# Designing a nanobody against a DUF2624 protein

The target is a DUF2624 domain-containing protein from Lentibacillus.

Target sequence: MNDILKTIMMGKLKSLSEKELMGYARQYGFNLTQQEAQDMIAYIKQNQVDPFSEQGRTILFNDLASITDRQTAQKAERLFREIIKTYGIDHMF

Starting nanobody, numbered sequentially: QVQLVESGGALVQPGGSLRLSCAASGFTISTAYARWYRQAPGKEREWVAGMLPIRGATSYEDSVKGRFTISRDDARNTVYLQMNSLKPEDTAVYYCNVKNKRDYWGQGTQVTVSS

This is the structural model for those sequences.
């Protein structure tokens, strides 16, 4: 059951468009340039990303900080935590 | 005194190959996020490829994926962009960019793909 949900969530993450990412960023209080969004989307689609483990999240947000900056990555991590809490799925992470 | 020097740009026919180099001095390239950008005449500079520090995970803009390869030679402190199956739309000035705490840019190298 949790594996099915993880598969669905990874599918949505891997299909995220740059426009969608920029829209979410703006909604949640941070701005991404079009080029930063493109860079982040390409990173997510072309690399192993494991948001479901602590080690995987550490790698992910460190990589996002390298792509953007520390402040942007911290905001993205806060956004991630708010989403998983809102949907009641934080136990999967 | 961080310096980035791009080289390898040339005139080449469609379908040809080129290898661009970005030699770094004043810092260790493997500790930085290395990127290639390009700018065609009258267009904004666009991201092409990136290589993360240390691990060297790579990512590519969709139109170059499968044709271009970013790589790094830590012994020579140099980042490369291998460009295969070149198309006229790849014509641009190619810029090396590295980021650790600050962004550093090279002066660019011209690539022209013309029949």
């Amino acid at each position: 059951m949790n594996d099915i949900l993880k598969t669905i969530m990874m599918g949505k993450l891997k299909s995220l468009s740059e426009k969608e990412l920029m829209g979410y960023a703006r909604q949640y209080g941070f701005n991404l340039t079009q080029q930063e969004a493109q860079d982040m989307i390409a990173y997510i689609k072309q690399n192993q990303v494991d948001p479901f483990s602590e080690q995987g999240r550490t790698i992910l947000f460190n990589d996002l900080a390298s792509i953007t900056d520390r402040q942007t990555a911290q905001k993205a991590e806060r956004l991630f935590r708010e989403i998983i809490k809102t949907y009641g799925i934080d136990h999967m992470f | 005194q961080v310096q980035l020097v791009e080289s390898g740009g040339a005139l080449v026919q469609p379908g040809g190959s080129l290898r661009l180099s970005c030699a770094a001095s004043g810092f260790t390239i493997s500790t930085a996020y290395a990127r290639w950008y390009r700018q065609a005449p009258g267009k904004e500079r666009e991201w092409v490829a990136g290589m993360l520090p240390i691990r060297g995970a790579t990512s590519y803009e969709d139109s170059v994926k499968g044709r271009f390869t970013i790589s790094r030679d830590d012994a020579r402190n140099t980042v490369y962009l291998q460009m295969n199956s070149l198309k006229p739309e790849d014509t641009a000035v190619y810029y090396c960019n590295v980021k650790n705490k600050r962004d550093y840019w090279g002066q660019g190298t011209q690539v022209t793909v013309s029949s």

Every structure and effect on binding here is a computed estimate, presumably reasonable but never measured.

## Design 1

Q: The binder's Ser59, in the CDR2 loop, rests against target Ala42. Is S59A bad news for binding?

A: No, the prediction is good news, and this design becomes the incumbent, the best so far and the basis for further swaps. Ala59 touches target Tyr43 as well as Ala42, and binder Leu52 reaches target Ile67. This added nonpolar packing may outweigh the contacts lost between binder Arg45 and target Gln35 and between binder Trp47 and target Asp39.

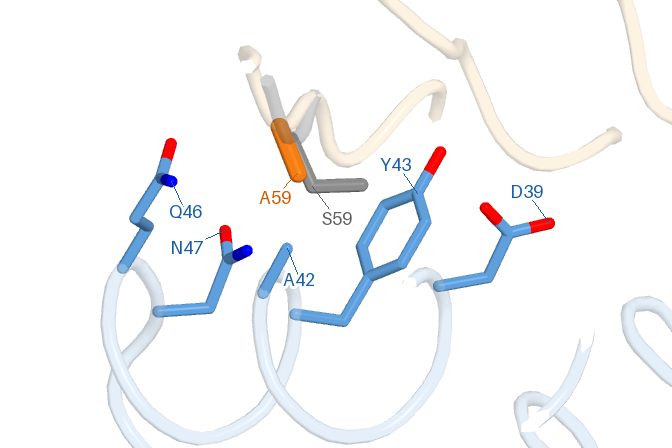
S59A, with the old side chain gray, the new one orange, and target residues including Ala42 and Tyr43 blue. In every panel, a dashed line is a polar contact in that particular model; the text counts only contacts that most of the models share.

## Design 2

Q: The binder's Ile54, in CDR2, has no lasting contact with the target. Is I54T an upgrade or a downgrade?

A: Neither; it is a predicted sideways move, and the incumbent stays. Threonine finds no steady partner either, which probably explains why the added hydroxyl matters little here.

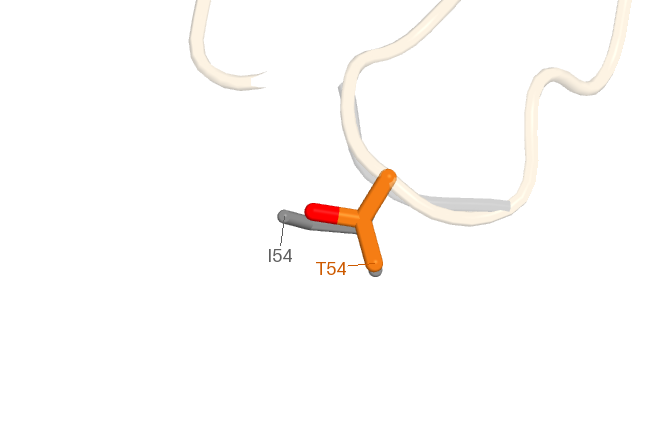
I54T, with no target residue near enough to draw.

## Design 3

Q: In CDR1, binder Tyr33 hydrogen-bonds to target Asp39 and lies against Asp39, Tyr43 and Ile67. Can Y33H be regarded as beneficial?

A: No, it is computed to be inconsequential and is not kept. Histidine still touches target Asp39 and Tyr43, loses Ile67, and moves its hydrogen bond to Tyr43. One polar aromatic ring seems able to stand in for another.

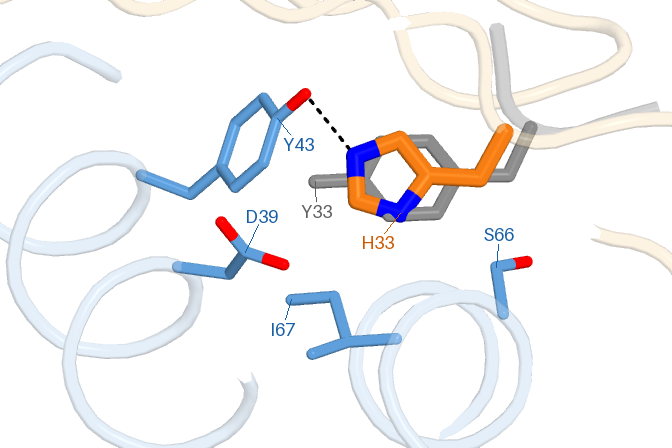
Y33H beside target Asp39, Tyr43, Ser66 and Ile67.

## Design 4

Q: The binder's Leu52, in CDR2, nestles among target Tyr43, Asp63 and Ile67. May I ask whether L52P is bad news?

A: Yes, very bad news for predicted binding, so the incumbent stands. The binder can no longer be placed reliably on the target. Proline lacks leucine's reach and restricts the backbone, so it may spoil both the packing and the loop's shape.

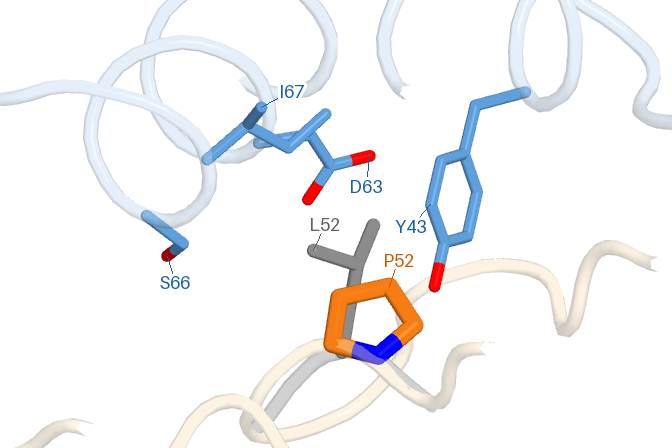
L52P laid onto the incumbent's pose, near target Tyr43, Asp63 and Ile67.

## Design 5

Q: The binder's Gly50, in CDR2, makes a backbone hydrogen bond to target Tyr43. For binding, is G50R an upgrade or a downgrade?

A: A large predicted downgrade, and it is dropped. No trustworthy binding arrangement emerges. Glycine has no side chain, and there is probably too little room here for a long, charged one.

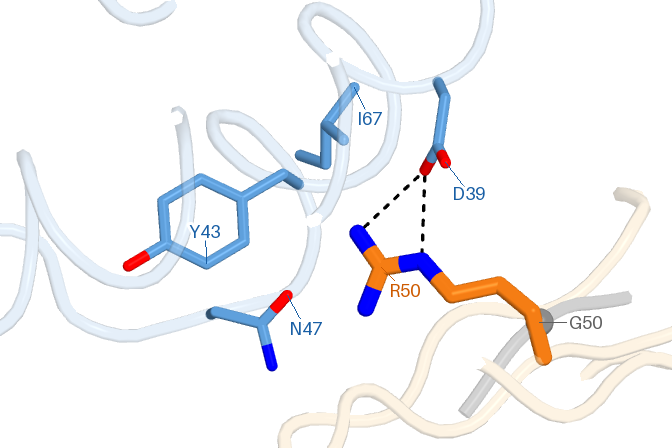
G50R with target Asp39, Tyr43, Asn47 and Ile67.

## Design 6

Q: G50N puts a modest, neutral side chain on the same binder glycine, whose backbone bonds to target Tyr43. Can this swap be considered beneficial?

A: No, it is predicted to be strongly detrimental, and glycine stays. Asn50 only grazes target Asp39, and the bond to Tyr43 is gone. Since charged and neutral replacements both fare badly, crowding or a need for glycine's flexibility is the likely cause.

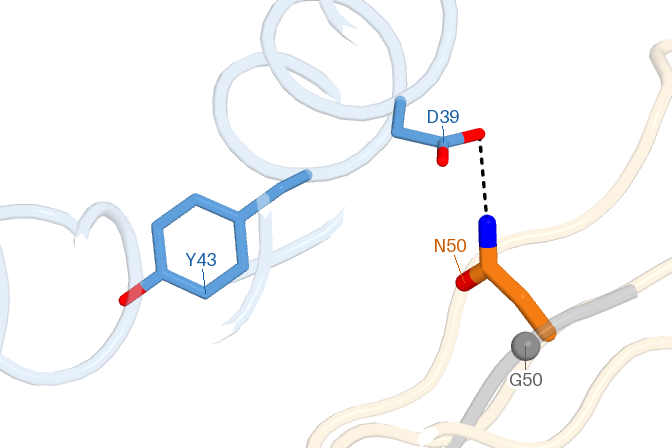
G50N next to target Asp39 and Tyr43.

## Design 7

Q: Binder Tyr33 and Leu52 both lean on target Tyr43 and Ile67, while Lys99 in CDR3 hydrogen-bonds to the backbone of target Ile67 and Thr68. Are Y33Q, L52I and K99R together bad news?

A: Yes, modelled binding is far worse, and the incumbent remains. The variant has no dependable placement. Losing the ring while reshaping the leucine may disturb their shared patch, but no single swap can be blamed.

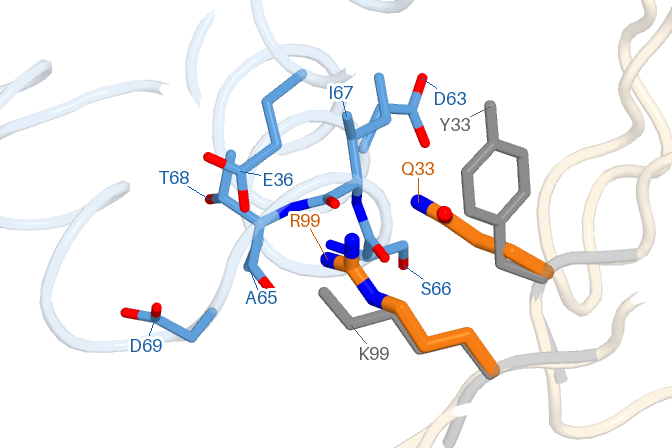
Y33Q and K99R overlaid on the incumbent's pose, with target residues including Glu36, Ile67 and Thr68.

## Design 8

Q: In CDR2, the backbones of binder Met51 and Thr58 bond to target Tyr43 and Asn47 respectively, and binder Ala59 sits against target Ala42 and Tyr43. Is combining M51F, T58I and A59D an upgrade or a downgrade?

A: A steep downgrade in the prediction, so none is kept. How this variant would dock is unresolved. Aspartate may be costly against a nonpolar patch, though the other swaps could also be responsible.

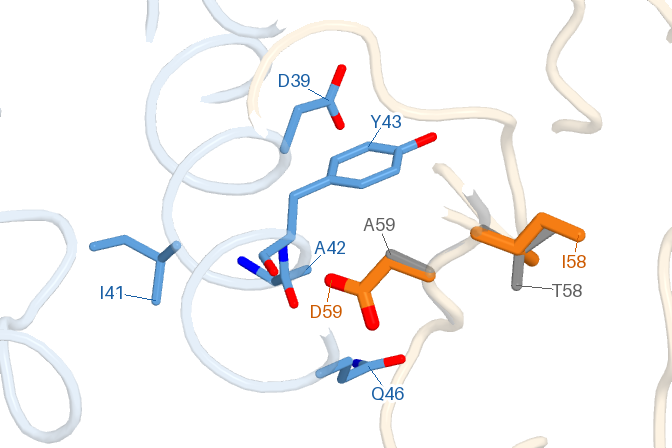
A59D and T58I set onto the incumbent's pose, near target Ala42, Tyr43 and Gln46.

## Design 9

Q: Binder Thr58 holds target Asn47 through a backbone hydrogen bond. Can T58Y be regarded as beneficial for engaging the target?

A: No, it is expected to be detrimental, and threonine stays. The backbone bond survives, and binder Trp47, in the framework, even gains packing and a hydrogen bond with target Asp39. The contacts do not explain the decline.

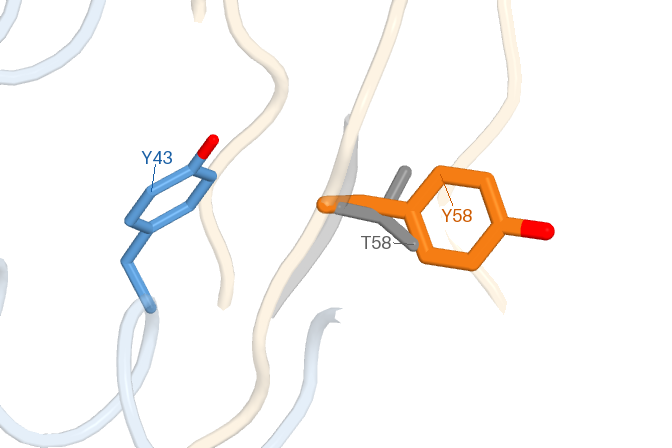
T58Y alongside target Tyr43.

## Design 10

Q: Along CDR2, binder Met51 bonds through its backbone to target Tyr43, binder Leu52 meets target Tyr43, Asp63 and Ile67, and binder Pro53 touches target Ser66. Do M51F, L52V and P53Q spell bad news?

A: Yes, predicted binding falls sharply, and the incumbent is unchanged. No convincing complex forms. Altering consecutive residues may reshape the loop, and valine may not reach leucine's partners, but these effects cannot be separated.

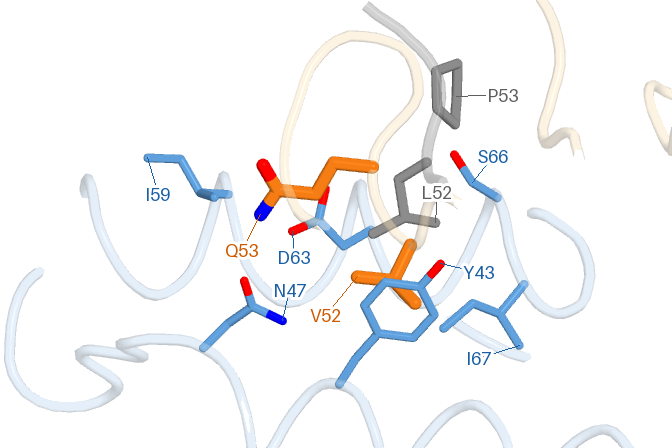
L52V and P53Q superimposed on the incumbent's pose, near target Tyr43, Asp63, Ser66 and Ile67.

## Design 11

Q: Binder Tyr33 and Leu52 cover target Tyr43 and Ile67, and Arg55 in CDR2 forms a salt bridge with target Asp63. Is the Y33W, L52V and R55E variant an upgrade or a downgrade?

A: A major computed downgrade, and it is set aside. Its position on the target is uncertain. Glutamate could repel target Asp63, while a larger ring and a shorter aliphatic side chain might fit poorly.

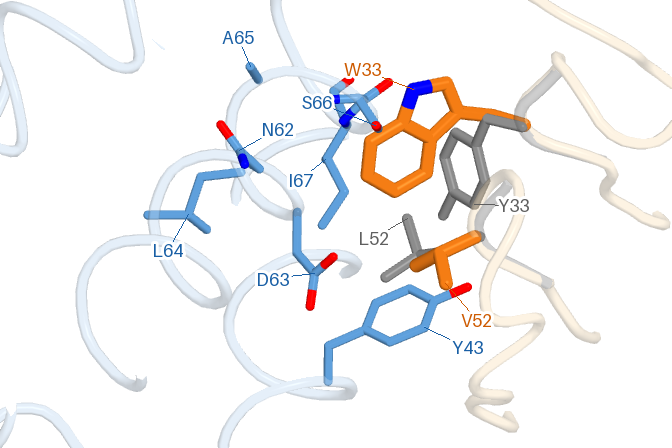
Y33W and L52V laid over the incumbent's pose, with target residues including Tyr43, Asp63 and Ile67.

## Design 12

Q: The same binder residues, facing target Asp39, Tyr43, Asp63 and Ile67, now receive Y33W, L52P and R55K. Can this set be called beneficial?

A: No, it is modelled as severely detrimental, and the incumbent holds. Lysine preserves the positive charge, yet no reliable complex appears. L52P was comparably damaging alone and may be enough to explain this result.

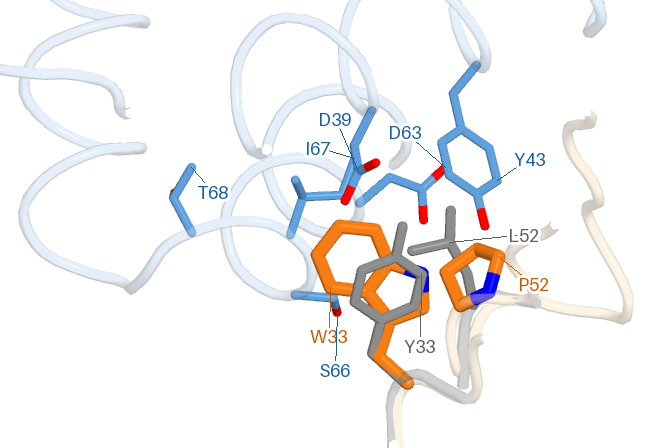
Y33W and L52P placed on the incumbent's pose, near target Asp39, Tyr43, Asp63 and Ile67.

## Design 13

Q: Binder Arg55 pairs its charge with target Asp63. If you don't mind my asking, is R55S bad news for binding?

A: No, it is predicted good news, and the new incumbent carries S59A and R55S. Ser55 hydrogen-bonds to target Asp63, while binder Trp47 loses touch with target Gln38. A short hydroxyl side chain may satisfy the aspartate at less cost than pinning down a long, flexible arginine.

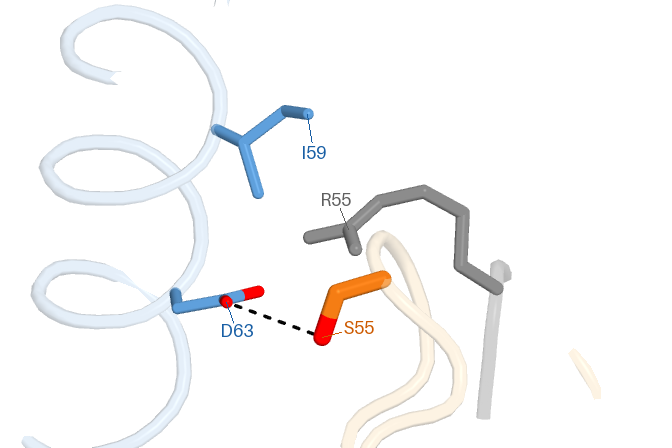
R55S near target Ile59 and Asp63, with the old binder laid onto the new pose.

## Design 14

Q: In this incumbent, binder Thr28 in CDR1 has no steady partner. Binder Tyr33 touches target Asp39, Tyr43, Ser66 and Ile67, and binder Ile54 now reaches target Asn62. Are T28S, Y33H and I54T together an upgrade or a downgrade?

A: A predicted upgrade, and all three join the incumbent. Ser28 still has no steady contact. His33 lies against target Asp39, Tyr43 and Ser66 and hydrogen-bonds to Tyr43. Thr54 meets target Ile59 and Asn62 and bonds to Asp63 through both side chain and backbone.

The backbone of binder Ser55 also bonds to target Asp63. Meanwhile, binder Tyr37 leaves target Gln35, and target Tyr43 loses its bond to binder Gly50 and its packing with binder Ala57.

Y33H and I54T were each neutral while the binder had Arg55. The richer bonding around target Asp63 may therefore depend on the serine and may explain the gain, though no swap is isolated here.

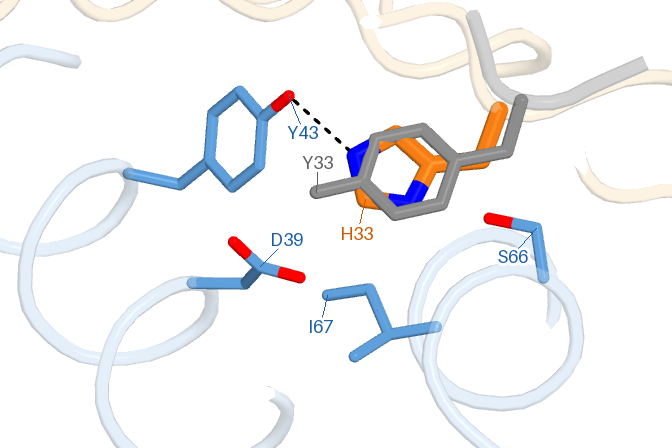
Y33H among target Asp39, Tyr43, Ser66 and Ile67.

## Design 15

Q: Binder Arg35, in CDR1, forms a salt bridge with target Asp39. Binder Gly50 now just brushes target Tyr43, and binder Leu52 contacts target Tyr43, Asp63 and Ile67. Can R35K, G50A and L52N be regarded as beneficial?

A: No, they are predicted to be highly detrimental and are discarded. The binder finds no clear seat on the target. A weakened salt bridge, crowding at the glycine site and a polar amide replacing a greasy side chain are all plausible causes.

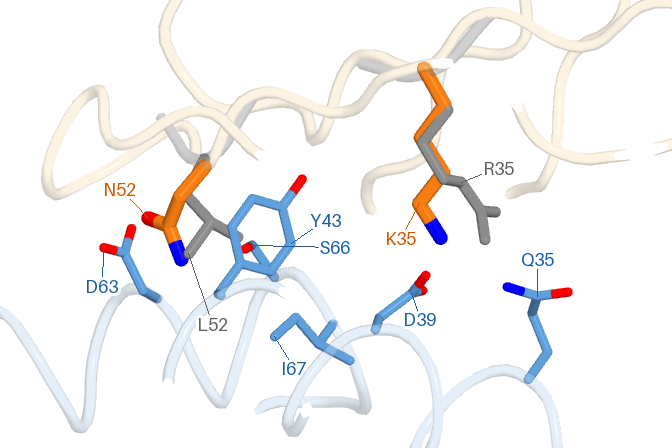
L52N and R35K mapped onto the incumbent's pose, near target Asp39, Tyr43, Asp63 and Ile67.

## Design 16

Q: Binder His33 and Thr54 hydrogen-bond to target Tyr43 and Asp63 respectively. Binder Lys99 forms a salt bridge with target Glu36 and bonds to the backbone of Ile67 and Thr68. Are H33T, T54F and K99Q bad news?

A: Yes, expected binding is much poorer, and the incumbent stays. Thr33 only skims target Tyr43, Ser66 and Ile67. Phe54 rests on target Asn62 and Asp63 and keeps the backbone bond, but has no hydroxyl to offer. Gln99 retains only the bond to target Ile67. These losses probably add up, in unknown shares.

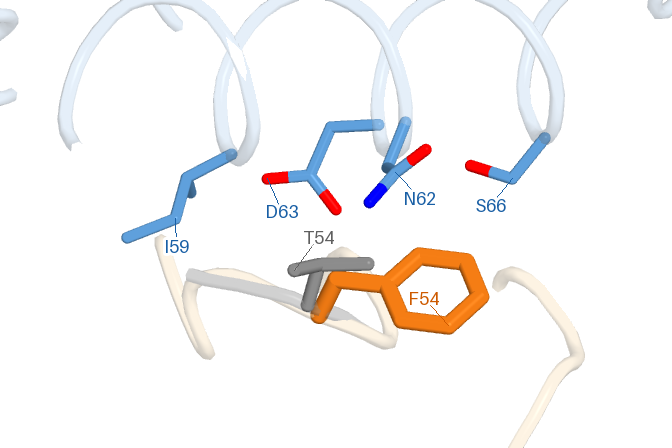
T54F with target Ile59, Asn62, Asp63 and Ser66.

## Design 17

Q: Binder Ala59 sits against target Ala42 and Tyr43. Is A59S, which restores the starting residue, an upgrade or a downgrade?

A: Neither; the prediction is a sideways move, and alanine stays. Serine now touches both target residues, whereas it originally reached only Ala42. This suggests that meeting target Tyr43 matters more than which small side chain does it.

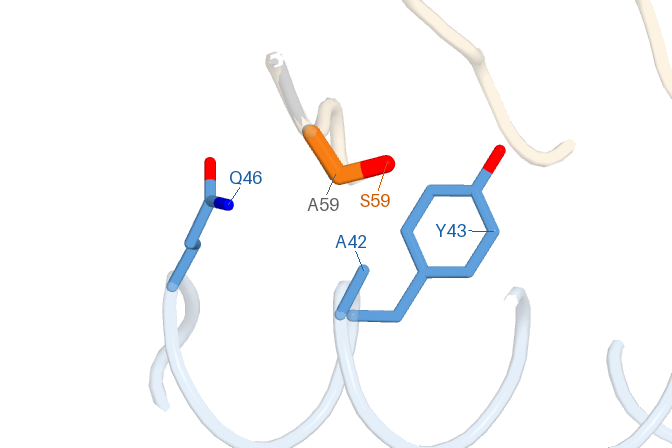
A59S beside target Ala42, Tyr43 and Gln46.

## The best design and what the target wants

Design 14 is the best overall, carrying T28S, Y33H, I54T, R55S and S59A. Its predicted binding is far better than the starting nanobody's, and its interface is modelled with confidence.

Final sequence: QVQLVESGGALVQPGGSLRLSCAASGFSISTAHARWYRQAPGKEREWVAGMLPTSGATAYEDSVKGRFTISRDDARNTVYLQMNSLKPEDTAVYYCNVKNKRDYWGQGTQVTVSS

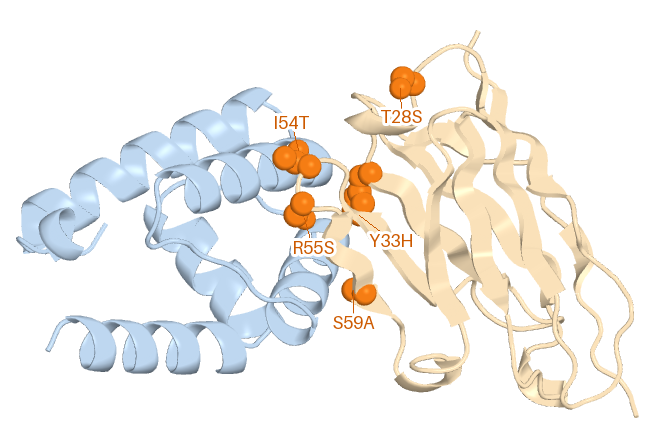
The final complex, with the target pale blue, the binder pale orange and side chains that differ from the start as orange spheres.

The predictions favor a binder that covers the target's helical surface around Tyr43 and Ile67 and pairs with the nearby acidic residues. On the binder, that means leucine at 52, a polar ring such as histidine or tyrosine at 33, glycine at 50, and a small residue at 59 that reaches target Ala42 and Tyr43.

Short hydroxyl side chains at binder positions 54 and 55 appear to suit target Asp63. Binder Arg35 and Lys99 supply positive charges for target Asp39 and Glu36, although neither is tested alone. The backbones of binder Met51, Thr58 and Tyr60 bond to target Tyr43, Asn47 and Gln46 respectively.

The predictions argue against arginine or asparagine at binder position 50, proline at 52 and tyrosine at 58. Every design that replaces Leu52 fares much worse, though only proline is tested singly. Acidic residues at binder positions 55 and 59 also look risky, but that evidence comes only from combined swaps.